Student: The target is a bacterial Gfo/Idh/MocA family oxidoreductase, possibly just one domain of it: MKKLRIGLVGAGRMGAFHAETIEKRLSGAELYAVADPVSGAAEKLIHTLGSSAKAYDNPLDMFKDSGVDGVVIASPARTHAENIIRAAQNGKAVFCEKPMAVTIEEADRVIQTVNEYNVPLQVGFNLL

The starting nanobody, numbered sequentially along its chain, is: DVQLVESGGGLVQPGGSLRLSCAASGDTSGIFLMGWYRQAPGKQRELVATIRANGNTNYADSVKGRFTISRDNAKNTVYLQMNSLRPEDTAVYYCNAESLGPGLGVAEYWGQGTLVTVSS

Predicted starting complex, target first:
Amino acid sequence: MKKLRIGLVGAGRMGAFHAETIEKRLSGAELYAVADPVSGAAEKLIHTLGSSAKAYDNPLDMFKDSGVDGVVIASPARTHAENIIRAAQNGKAVFCEKPMAVTIEEADRVIQTVNEYNVPLQVGFNLL
Amino acid sequence: DVQLVESGGGLVQPGGSLRLSCAASGDTSGIFLMGWYRQAPGKQRELVATIRANGNTNYADSVKGRFTISRDNAKNTVYLQMNSLRPEDTAVYYCNAESLGPGLGVAEYWGQGTLVTVSS
Repeated sequence: MKKLRIGLVGAGRMGAFHAETIEKRLSGAELYAVADPVSGAAEKLIHTLGSSAKAYDNPLDMFKDSGVDGVVIASPARTHAENIIRAAQNGKAVFCEKPMAVTIEEADRVIQTVNEYNVPLQVGFNLL
Repeated sequence: DVQLVESGGGLVQPGGSLRLSCAASGDTSGIFLMGWYRQAPGKQRELVATIRANGNTNYADSVKGRFTISRDNAKNTVYLQMNSLRPEDTAVYYCNAESLGPGLGVAEYWGQGTLVTVSS
């Protein structure tokens, strides 16, 4: 079975939890890349896990990586809407922590974009 | 659920060409990978080619340079152009799709298969 290739946005505490789950507990998915704008944060998480994932500083560069099938968004809530929109515009399935967006205007844009680009969006997902 | 319907199989002479089609229907928005597998009599099913939703392709060594996989996103259809066919390409060709489930789960779907016979 070929694995779902996941790009992770956010290498903080919640991102690290998701990365460990993907790397060590899921059989149908693999951690393919990690993006975090804090210098060295993505690399440190990858090293801690012993992962072969790619490191990115800018999530937008990760969304353009043709090897990524879907993204898990575990960055601060204020960044969720833009990250969903940019991932969707690049054809990536999106798995985002709550909330989807911090304003109604952003939520409307997210829904519109996801529908326009016909990509899956899961908010408040469980990896178990 | 996803349904996959193959078409385009048939009898062809060595050196000939065929184009297989696989139309996907149902809940197709989660499909991240589609592909073709083949099974010759008495052999295990083997990968022929795959294409990801983003267009990235992969081919078995035995078909590289002869077969081309492509997709039409608007029609949810994947094609396999088979050129320079050889008798060893004779097999039932199956369409395959892998789709997202809840929480990064993966569901796999198969078509019924279409027979390709390469014989003089």

Tutor: All structures and effects here are computed, by comparing modelled interfaces, rather than measured.

Student: The first step is A53->K in the binder's CDR2, where the alanine has no steady target contact. Would it be a predicted gain or loss for binding?

Tutor: Neither, so the starting design remains our template, the best so far. K53 hydrogen-bonds to the backbone of target N118, and binder R52 to that of target K3, with no evident benefit.

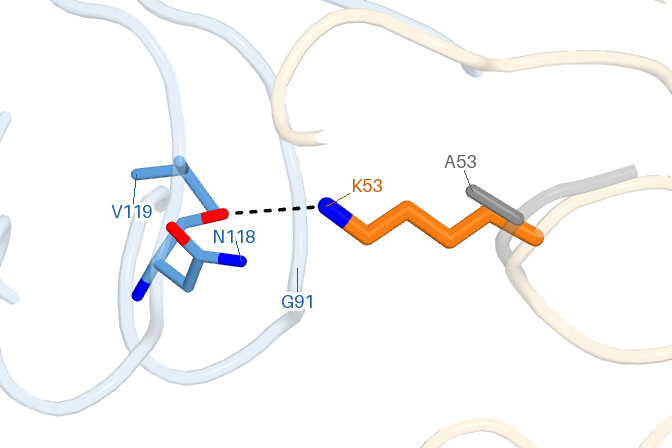
A53->K near target G91, N118 and V119, with the old side chain gray, the new one orange and target residues blue. Only one of the repeated predictions is pictured each time, with dashes for its possible hydrogen bonds; some don't hold up in repeat predictions, and the text doesn't count them.

Student: L104 in CDR3 rests against target I6, I22, L26, V72, F95 and L127. Might L104->Q be expected to bind more poorly?

Tutor: Yes, poorer binding is expected, and no reliable binding pose emerges. That patch is hydrophobic, so a polar amide would probably be buried without hydrogen-bond partners.

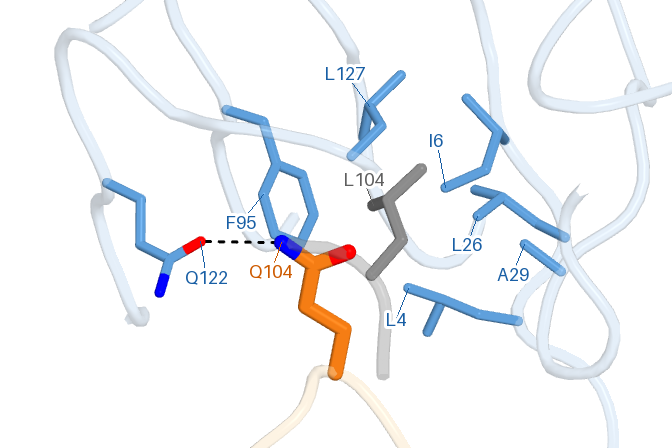
L104->Q among target I6, L26, F95 and L127.

Student: Binder R52 forms a salt bridge with target D69 and lies against target R5, despite their like charges. G103 in CDR3 makes a backbone hydrogen bond to target Q122. Is R52->K + G103->L worth pursuing?

Tutor: No, it is predicted to bind worse, with no dependable placement. Lysine keeps the charge but has less reach, and leucine may crowd the loop. Either could be responsible.

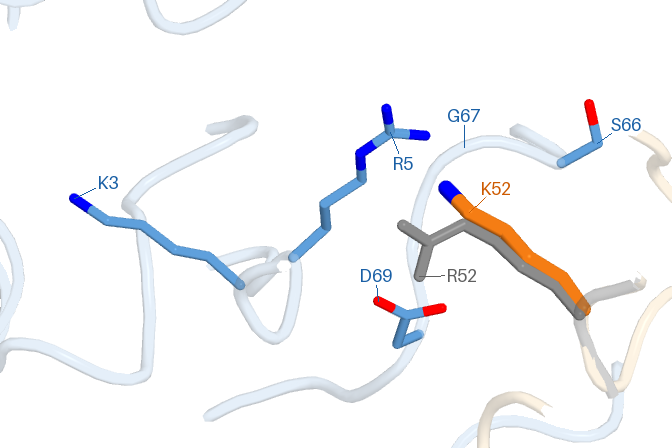
R52->K laid onto the template's pose, near target R5, S66 and D69.

Student: Does G103->S alone, at that same link to target Q122, tend to improve or spoil predicted binding?

Tutor: It tends to spoil it, leaving the pose uncertain. Since even serine is unwelcome, the loop may need glycine's backbone freedom or lack room for a side chain.

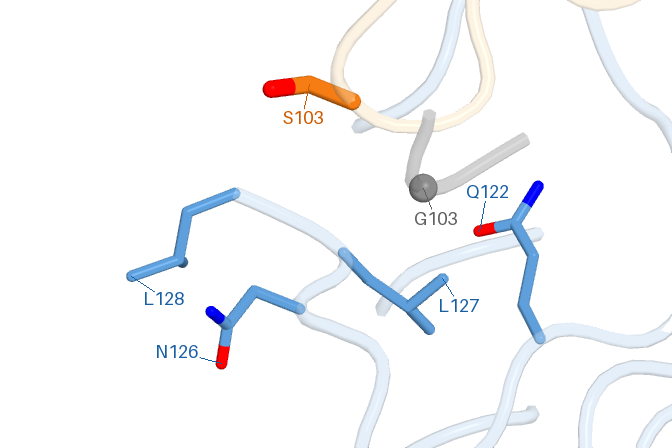
G103->S laid onto the template's pose, near target Q122, L127 and L128.

Student: G30 in CDR1 only grazes target P120. Would G30->K be a gain or a loss in the model?

Tutor: A loss, with no convincing pose. So faint a contact doesn't explain it, though glycine may help shape CDR1.

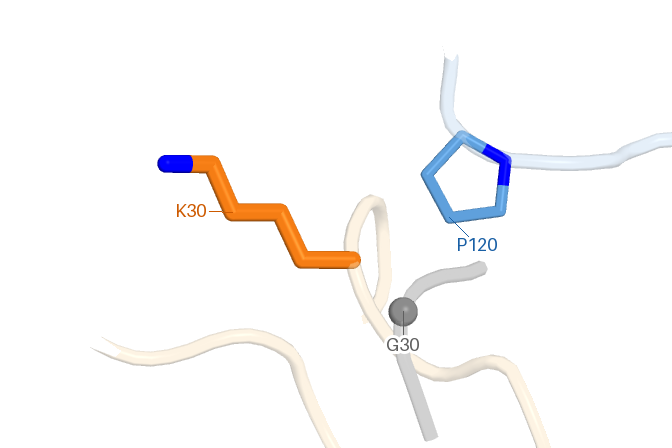
G30->K beside target P120.

Student: T50 in CDR2 just brushes target K2. Should we expect T50->S to bind more poorly?

Tutor: No; predicted binding is similar, and we keep the template. S50 has no steady contact, suggesting that the missing methyl group contributes little here.

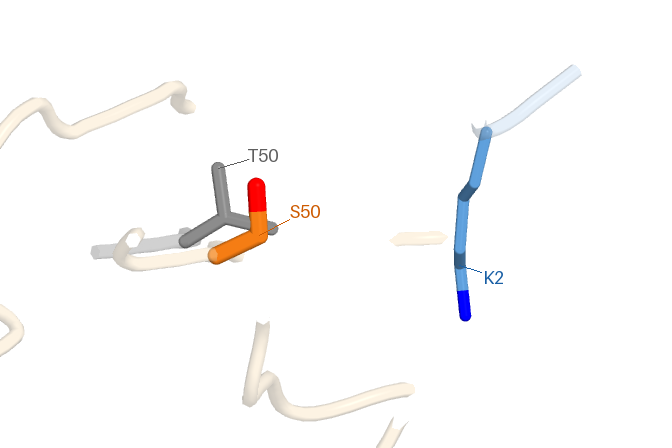
T50->S beside target K2.

Student: E98 in CDR3 also touches target K2 lightly. Is E98->P worth pursuing?

Tutor: No, it is expected to bind worse, and the model cannot place it with confidence. Proline restricts the backbone and removes an amide hydrogen, which could distort the base of CDR3.

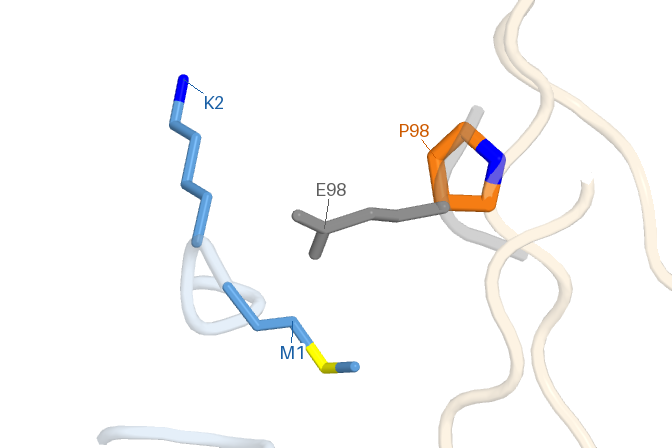
E98->P near target M1 and K2.

Student: Does R52->M + E98->L improve or spoil predicted binding? It replaces the binder's salt bridge to target D69 and its light touch on target K2.

Tutor: It tends to spoil it, and no trustworthy pose appears. Methionine cannot form that salt bridge, a plausible cause, but the leucine may share the blame.

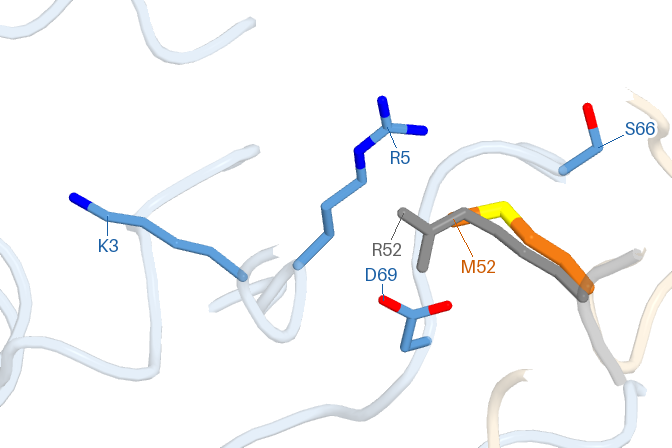
R52->M laid onto the template's pose, near target R5, S66 and D69.

Student: In CDR3, P102 skims target Q122, while G103 hydrogen-bonds to it. Is P102->Y + G103->I a predicted gain or loss?

Tutor: A loss, without a settled pose. That fits a need for glycine at 103, although the tyrosine's own effect is unknown.

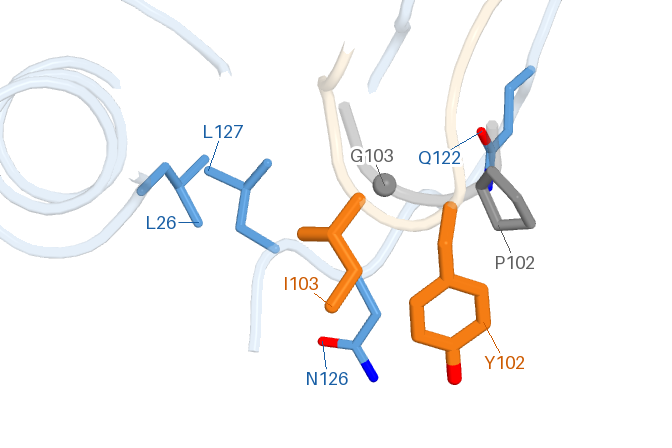
P102->Y + G103->I near target L26, Q122, N126 and L127.

Student: L33 in CDR1 leans on target K2. Might L33->E be expected to bind more poorly?

Tutor: Yes, weaker binding is expected, and the pose becomes unclear. An acid beside a lysine sounds attractive, but leucine probably suits the lysine's hydrocarbon stem better.

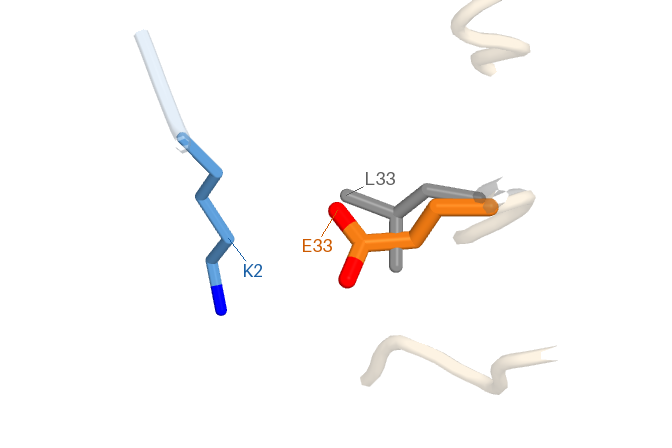
L33->E laid onto the template's pose, beside target K2.

Student: F32 in CDR1 sits against target L4 and D69. Is F32->R worth pursuing?

Tutor: Yes, it is predicted to bind far better and becomes the template. R32 keeps both contacts and adds a hydrogen bond to the backbone of target G91. Arginine likely suits this mixed surface, offering a stem for packing and a polar, positive tip near an acid.

Binder L33 and E98 also gain contact with target L4, and binder N54 bonds to the backbone of target V68. Meanwhile, binder L100 loses target P120, and binder G101 loses its bond to target Q122.

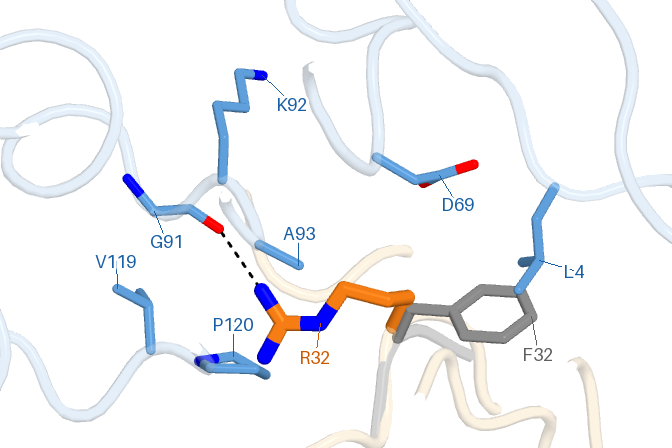
F32->R near target L4, D69 and G91.

Student: In this template's CDR1, S29 grazes target N118 and P120, and L33 contacts target K2 and L4. Does S29->F + L33->I improve or spoil predicted binding?

Tutor: It spoils it badly. F29 settles against target N118, V119 and P120, and binder E98 picks up target M1 and the K2 backbone. But I33 loses target K2, and binder R32 loses target L4. Binder R52 stops packing against target D69, and binder N54 drops its bond to target V68. The new contacts may come at the cost of a better seating, though we cannot say which swap is responsible.

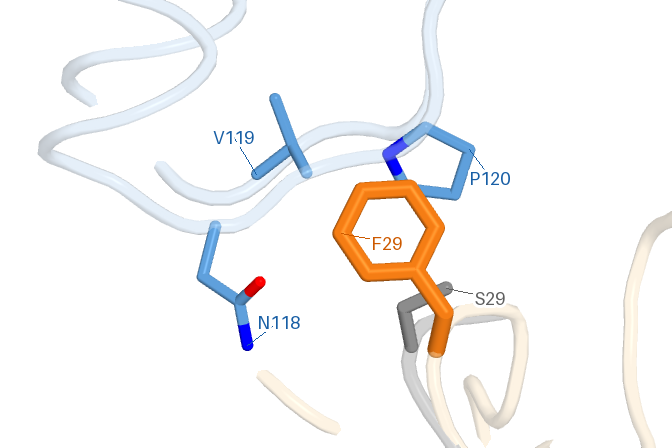
S29->F near target N118, V119 and P120.

Student: N58 in CDR2 has no steady contact, and binder E98 now lies against target L4. Would N58->E + E98->G be a predicted gain or loss?

Tutor: A gain, and both swaps enter the template. E58 forms salt bridges with target K2 and R5, while G98 only brushes target M1 and L4. Y37 in the binder's framework bonds to the backbone of target K2, and binder L100 reaches target D69, though binder R32 loses target L4. The acid plausibly complements the target's basic N-terminal stretch, and glycine may make room for it, but their effects cannot be separated.

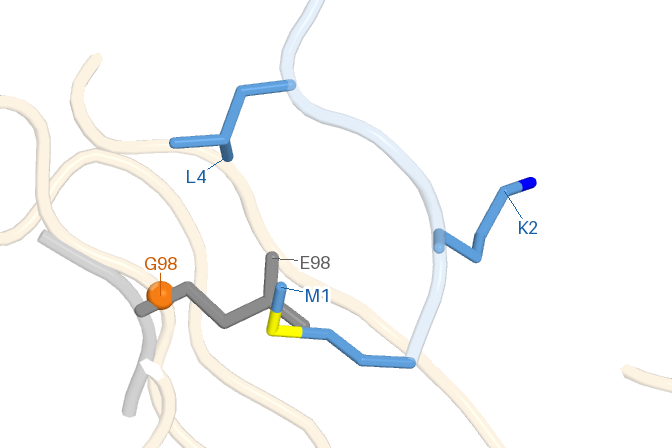
E98->G near target M1, K2 and L4.

Student: E108 in CDR3 touches target M1. Might E108->F be expected to bind more poorly?

Tutor: No; it should bind better by the model's estimate, so it becomes the template. F108 spreads across target M1, L4 and G28, and the binder's Y37 and W110 also close on M1. Binder R52 bonds to the backbone of target K3, while binder L104 loses target I6. An aromatic ring probably covers this nonpolar patch better than a charged side chain.

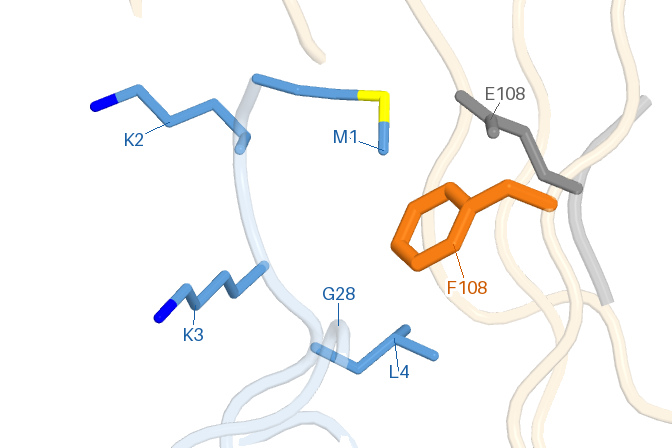
E108->F near target M1, L4 and G28.

Student: In CDR3, L100 nestles against target L4, I6, D69 and F95, while P102 lightly touches target Q122 and L128. Is L100->D + P102->G worth pursuing?

Tutor: No, it is predicted to bind far worse, with no credible pose. Aspartate would put a charge among hydrophobic residues and beside another acid, while glycine may loosen the loop. Both could contribute.

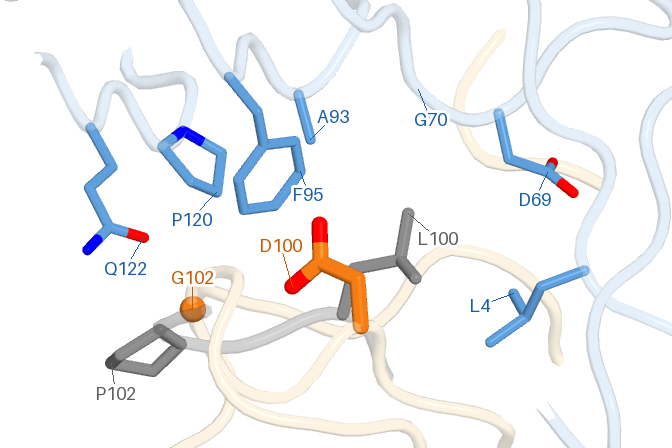
L100->D + P102->G laid onto the template's pose, near target L4, D69, F95 and Q122.

Student: Which design comes out best overall?

Tutor: The one carrying F32->R + N58->E + E98->G + E108->F, which has a confidently modelled interface and is predicted to bind far better than the start: DVQLVESGGGLVQPGGSLRLSCAASGDTSGIRLMGWYRQAPGKQRELVATIRANGNTEYADSVKGRFTISRDNAKNTVYLQMNSLRPEDTAVYYCNAGSLGPGLGVAFYWGQGTLVTVSS

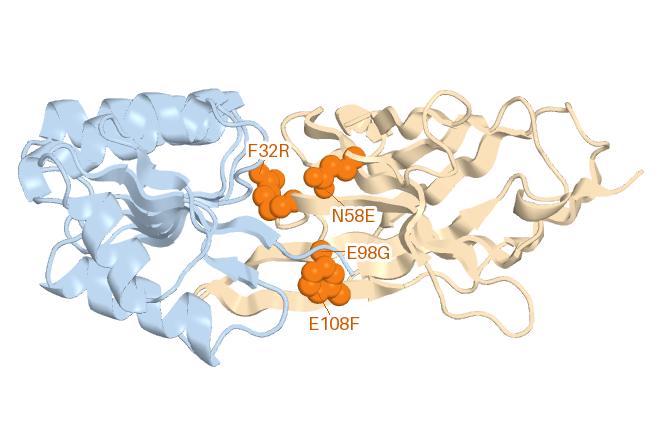
The final complex, with the target pale blue, the binder pale orange and side chains that differ from the start as orange spheres.

Student: What does this target want from a binder?

Tutor: The predictions favor hydrophobic side chains in CDR3: L100 and L104 on the surface around target F95, and F108 over target M1 and L4, assisted by the framework's Y37 and W110. They also favor glycine at binder 103, whose backbone bonds to target Q122 and L128.

In CDR1, they favor R32 reaching target D69 and the G91 backbone, with L33 against target K2 and L4. In CDR2, R52 pairs with target D69, N54 and N56 bond to target S66, and E58 pairs with target K2 and R5. Support for R52, E58, G98 and L100 rests on their contacts and on combined swaps, so it is less direct.

On the binder, the predictions argue against polar residues in the hydrophobic core, an acid at 33, proline at 98, and replacing the glycines at 30 or 103. Extra contacts alone, as at 53, need not improve predicted binding.